User: How can a small helical binder grip a site that combines arginine-rich loops, exposed backbone and a patch of aromatic and proline rings? The target is a scramblase from Actinomadura, possibly just one domain, and the minibinder has 68 residues.

Target: MSTLYTAPLLRVHKGSVTDAHGTPLATVRDRGGAGWRGALDAVNPGAASGFARAVDVLDPWNRPLFAVARDSSHLRRAVTHVLRPDGAQLGSVGMDSRRGRPFYPIHDPYGTHVGEVRPVGPRKGAGGQDGGAGVAGLAGQALRKAARGVQSLVFGGTFDITDRIGTVHGRIDCEWPATKDEPYTVAFQPGTPEPLRFLGLASALALDVVRGLGS

Starting binder: MSELQILDKAFKKLIKEFYRFALKEKKAGASKEEIEFLKQIFIRIQTGYFLIGEELEEREEKERRRRR

Co-folded model of the target and the binder:
Amino acid sequence: MSTLYTAPLLRVHKGSVTDAHGTPLATVRDRGGAGWRGALDAVNPGAASGFARAVDVLDPWNRPLFAVARDSSHLRRAVTHVLRPDGAQLGSVGMDSRRGRPFYPIHDPYGTHVGEVRPVGPRKGAGGQDGGAGVAGLAGQALRKAARGVQSLVFGGTFDITDRIGTVHGRIDCEWPATKDEPYTVAFQPGTPEPLRFLGLASALALDVVRGLGS
Amino acid sequence: MSELQILDKAFKKLIKEFYRFALKEKKAGASKEEIEFLKQIFIRIQTGYFLIGEELEEREEKERRRRR
């Protein structure tokens, strides 16, 4: 039987988390309750005040499993904390960029870099095209080559979850643009090591919160 | 507020408004080709936003080194 922590594919839709077969694994609840704020403050005093977004992840019996709580200090540099129900730190997901490309570093509760989430590189389309006669055809071909040469820094589509050395262990798939009503998936390779398997899942939920698309 | 900080705020607003526009167009039935076009523009806006942030961070690091 799959669990939230072992299922190779997770579907997230309107706060419902299921496996590939539709089996309920968890519920994600957008939060304003005092409980999670108290837990966050216990780990990092003052962190709950000024907090932009937080969600609780609950099992199918509504028992708390963990929380994902975003610090709203800065959009591109926000840190999202992954917390146990008692407030203990389980890890964090940052927001950073290099050469204009975003990436989301994942750290364990001791601050050790575990891996990262990053946009998937460009996807080559199927190449069929007519060669239009004359100058218009040549211009069209040049434009397609230029567009194909531009890296698709997909913000709203697909992300890889990698370890520290860049090996891909998981993938987050969401349409771009996406409303809160559209599902996304999180998939993991067999044998993805902990804590990356858990924190990779938490990172997908953190990106959901960061996307702020339910605003 | 520096000129770069003003630009940072403008890009934050542009990102949010452009994304809302893309959602509106998708809901109104925009084709896959139209959505892909919007995505390519969004990526360029995002790139600029992240570059602005990288420059702001670099300036802040230089300021911290001068104070030490």

Expert: It has to accommodate charge, hydrogen bonding and nonpolar shape together. All structures and binding outcomes here are computed, not measured. Each variant is built on the best design so far, called the template. Residues cited with numbers up to 68 are the binder's, and higher numbers are the target's.

User: What does I35V do in the second helix?

Expert: Predicted binding is essentially unchanged, so the template stays. Isoleucine touches target W176 and P177, while the shorter valine reaches only W176 in a shifted pose. That proline contact appears dispensable.

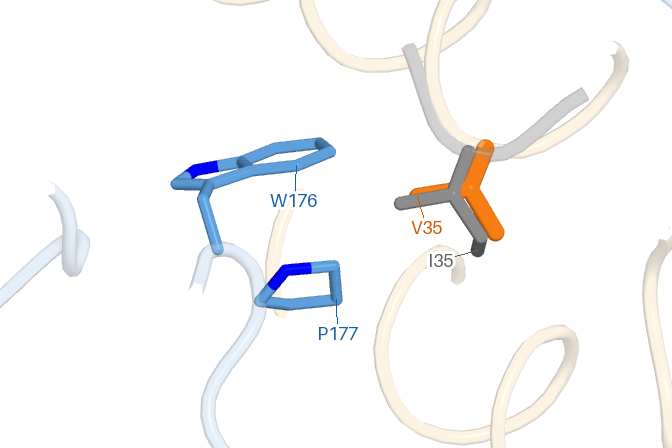
I35V beside target W176 and P177, with the old binder overlaid on the new pose, the old side chain gray, the new orange and target residues blue. These views use one predicted model apiece and draw its polar contacts as dashes; only those that persist from model to model count as bonds in the text.

User: And K12D, L23V and F50N together?

Expert: They are predicted to improve binding, and this variant becomes the template. N50 gives up phenylalanine's contact with target P102 but hydrogen-bonds to the G100 backbone. In the first helix, V23 keeps P177 and exchanges A178 and T179 for G214, while D12 only grazes H74 and L75. The pose shifts, bringing binder I15 and K16 against L75. No single substitution can be credited.

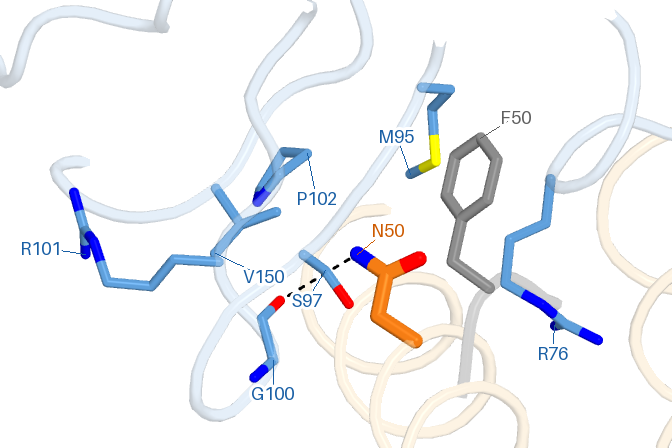
F50N among target residues including S97, G100 and P102.

User: What about Y19W, N50S and L51K?

Expert: This combination is predicted to impair binding and is dropped. W19 still lies against target F155, W176 and P177, but lacks tyrosine's hydrogen bonds to the F155 and A178 backbone. S50 loses the bond to G100, and K51 leaves R99. Losing polar anchors may outweigh having a larger ring.

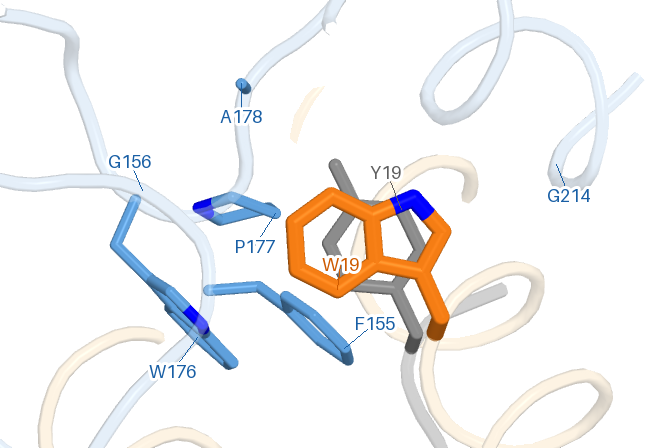
Y19W near target F155, W176, P177 and A178.

User: How do F42Y and E54H fare?

Expert: Binding is predicted to stay about level, leaving the template in place. Y42 keeps target W176 but loses F155. H54 gives up glutamate's hydrogen bonds to S97 and the backbone of R98, R99 and G100. The contacts do not explain why this costs so little.

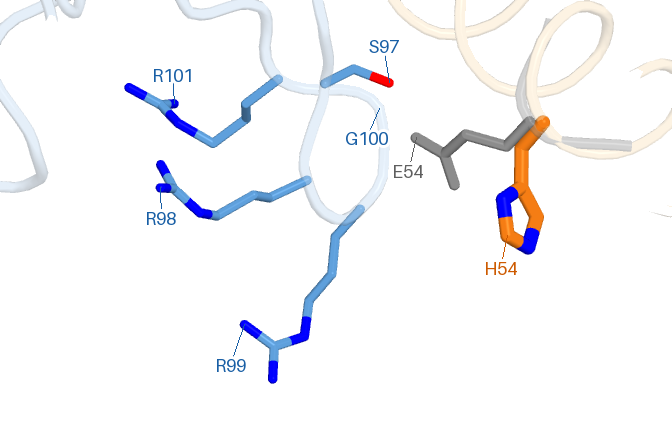
E54H beside target S97 through R101.

User: What happens with Y19F, R20L and L38M?

Expert: Little change in binding is predicted, and none is kept. Lacking a hydroxyl, F19 loses its backbone hydrogen bonds but adds packing against target L213 and G214, which may compensate. Position 20 remains peripheral, and M38 covers W176 as leucine does.

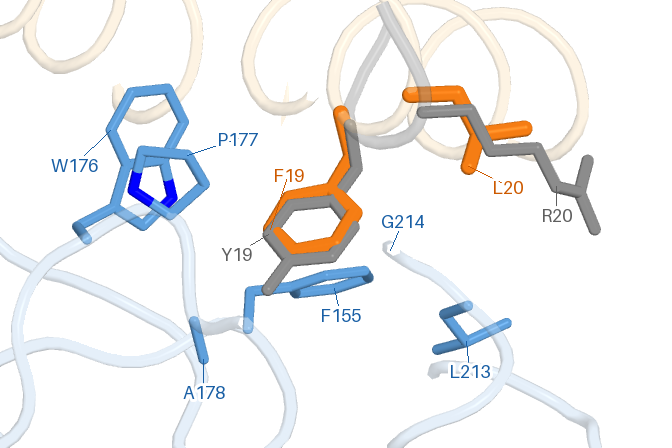
Y19F and R20L near target F155, W176, L213 and G214.

User: And D8W, D12I and T47L?

Expert: These are predicted to impair binding, so the template stands. W8 replaces a salt bridge to target R76 with packing on L75, I12 meets A146, A147 and V150, and L47 rests on G100. The binder adopts a different pose, so the added nonpolar surface may favor a poorer arrangement.

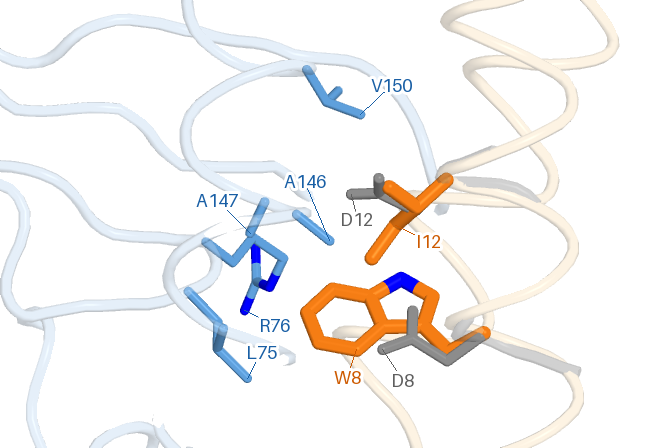
D8W and D12I near target L75, R76, A146 and V150, with the old binder overlaid on the new pose.

User: What comes of R20L, V23F and E54K?

Expert: Impaired binding is predicted, and the variant is set aside. K54 pairs with target D96 but abandons the hydrogen bonds along S97 to G100. Backbone NH groups generally suit a carboxylate, whereas lysine cannot accept their bonds. F23 also moves from P177 and G214 to T179, and L20 has no lasting contact, so the cost may be shared.

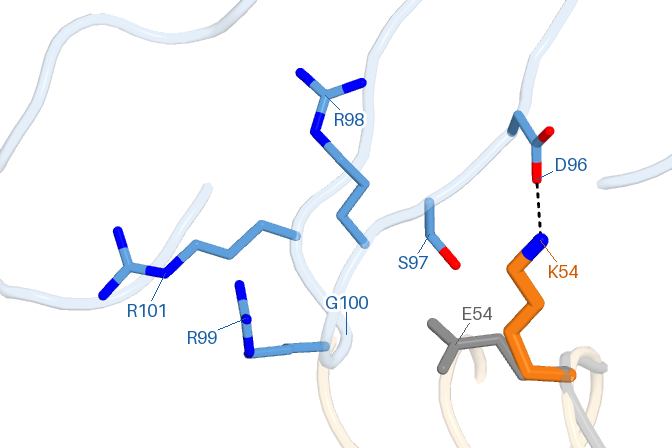
E54K beside target D96 through R101.

User: How about D8S with E54Q?

Expert: The pair is predicted to impair binding severely and is discarded. S8 loses the salt bridge to target R76, and Q54 retains only the G100 backbone bond. Since the variant containing E54H holds level, the likelier cause is losing the charge at position 8, or removing both acids from this arginine-rich region.

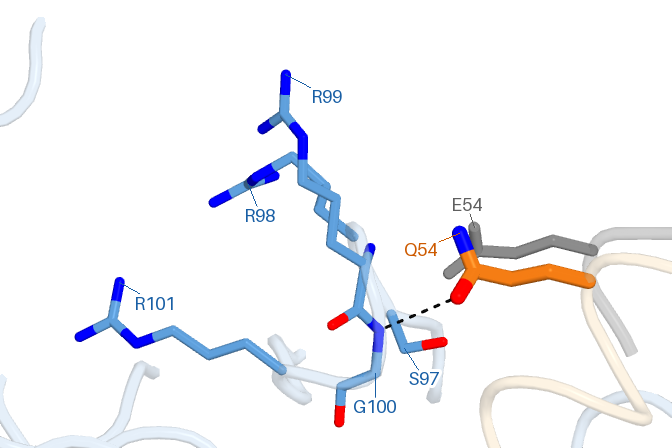
E54Q near target S97, R98, R99 and G100.

User: And K26A with F42D?

Expert: Predicted binding is greatly impaired, so neither carries forward. Alanine cannot reproduce lysine's salt bridges to target E175 and E182 or its bond to the P177 backbone. D42 hydrogen-bonds to S152 but leaves W176 and puts a charge against F155. Binder Y19 also loses W176 and P177, suggesting that the whole patch loosens.

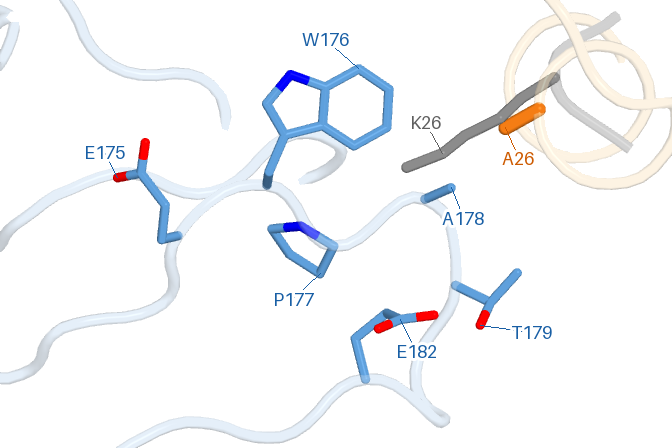
K26A near target E175, P177 and E182.

User: What does Q46F do alone?

Expert: It is predicted to improve binding and joins the template. In the second helix, glutamine's hydrogen bonds to target S152 give way to a ring resting on M95 and P102. Burying these nonpolar surfaces probably repays more than polar bonds that compete with water.

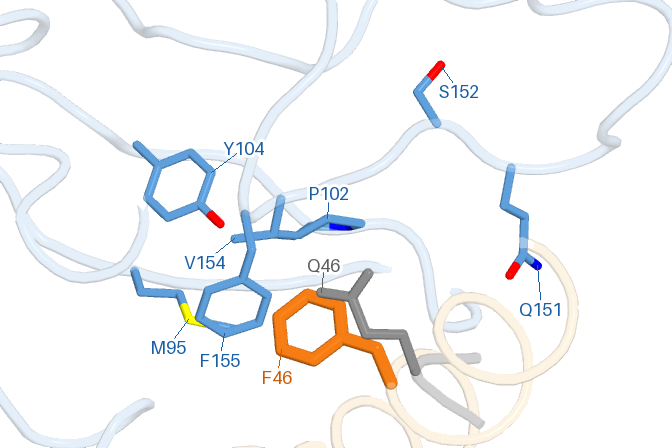
Q46F among target M95, P102, S152 and F155.

User: What about I43G and N50L?

Expert: They leave predicted binding much the same and are not adopted. L50 trades the hydrogen bond to target G100 for added packing on R101 and P102, perhaps an even exchange. I43 has no stable contact to lose, and glycine merely brushes V150.

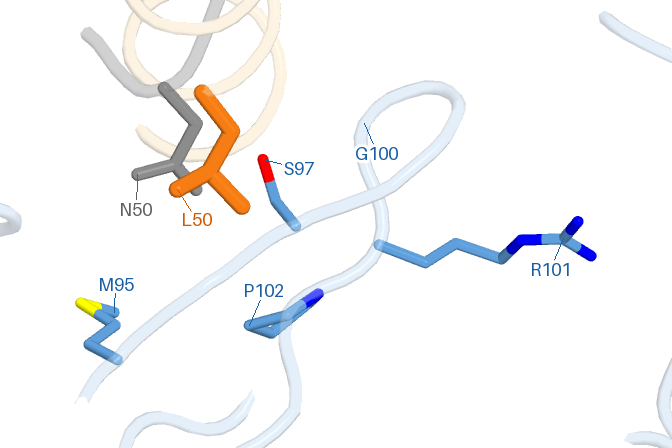
N50L beside target S97, G100, R101 and P102.

User: And I43G paired with D8E?

Expert: Improved binding is predicted, and both enter the template. The longer acid at position 8 switches its salt bridge from target R76 to R77, while R76 gains binder N50 and E57 as partners. G43 only skims L153 and F155. Engaging both arginines is a plausible explanation, although neither substitution is tested alone.

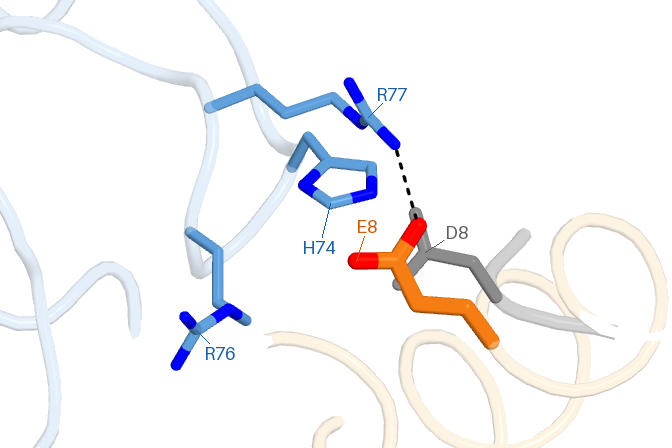
D8E near target H74, R76 and R77.

User: How do K39Y and F46V compare?

Expert: They are predicted to impair binding and are left out. Y39 keeps target W176 and adds a hydrogen bond to Q151, but V46 touches V150 instead of M95, P102 and F155, and the pose shifts. Valine is probably too small to replace the ring.

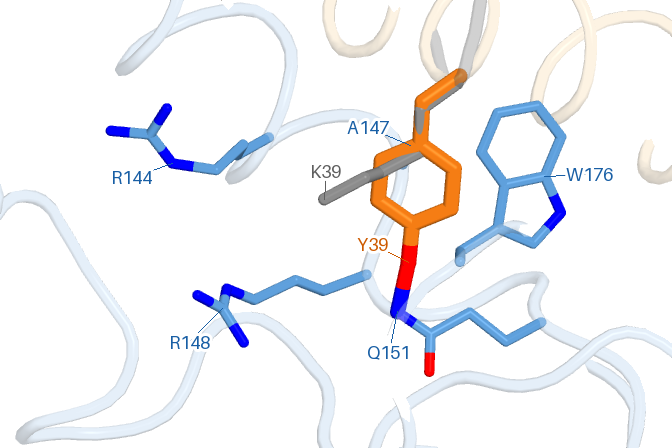
K39Y near target Q151 and W176, with the old binder overlaid on the new pose.

User: What does Y49L change?

Expert: This substitution is predicted to impair binding, so tyrosine stays. Leucine still contacts target L75 and R76, but the hydrogen bond to the R76 backbone disappears, as does binder Y19's bond to R211. Nonpolar contact alone seems insufficient here.

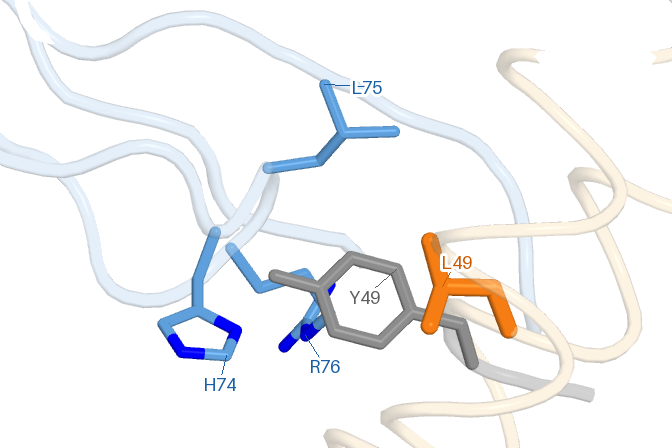
Y49L beside target H74, L75 and R76.

User: And K27Y with Q40V?

Expert: No appreciable change in binding is predicted, and the template is retained. Y27 touches target T179 just as lysine does, while V40 settles against V150, which glutamine hardly reaches. Both positions may be too peripheral to matter much.

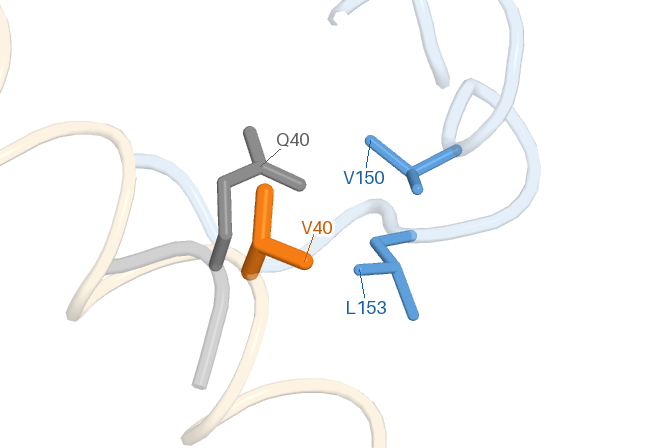
Q40V near target V150 and L153.

User: What about E8N, D12Y and Y19H?

Expert: Together they are predicted to impair binding, and none is kept. N8 loses the salt bridge to target R77, and Y12 loses the bond to the L75 backbone. In a shifted pose, H19 still bonds to A178 but leaves W176, R211, L213 and G214. Any of these losses could contribute.

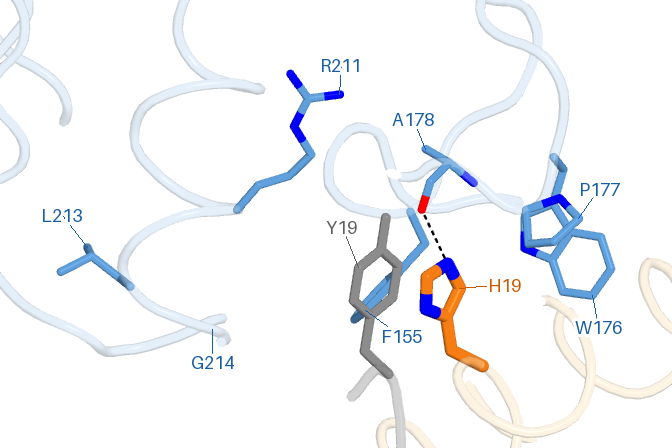
Y19H near target W176, P177, A178 and R211, with the old binder overlaid on the new pose.

User: Which design comes out best overall?

Expert: The template carrying D8E, K12D, L23V, I43G, Q46F and F50N. It is predicted to bind far better than the start, and its interface is modelled with confidence.

Final binder: MSELQILEKAFDKLIKEFYRFAVKEKKAGASKEEIEFLKQIFGRIFTGYNLIGEELEEREEKERRRRR

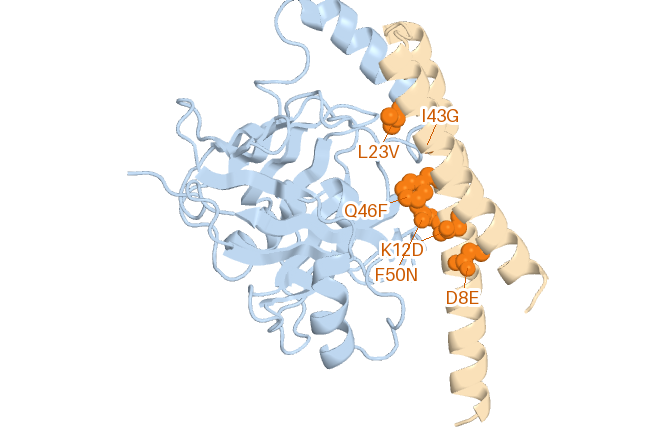
The final complex, with the target pale blue, the binder pale orange and side chains that differ from the start as orange spheres.

User: So what does this target want from a binder?

Expert: The predictions favor nonpolar packing flanked by complementary charges. Binder Y19, A22, I35, L38 and F42 cover the target's W176 and P177 patch, with K26 reaching E182. Position 19 appears to tolerate phenylalanine, and position 35 valine. The clearest single-substitution evidence supports phenylalanine at 46, against M95 and P102, and tyrosine at 49, which both packs and hydrogen-bonds at R76.

Acids at binder positions 8 and 57 pair with target R77 and R76. E54 bonds along S97 to G100, though a variant with histidine there holds level, and position 50 seems to accept asparagine or leucine.

The predictions disfavor leucine at 49 and variants that remove the acid at 8, reverse the charge at 54, put tryptophan or histidine at 19, shrink 46 to valine, or combine K26A with F42D. Apart from Y49L, these warnings come from combined substitutions, so each is less certain individually.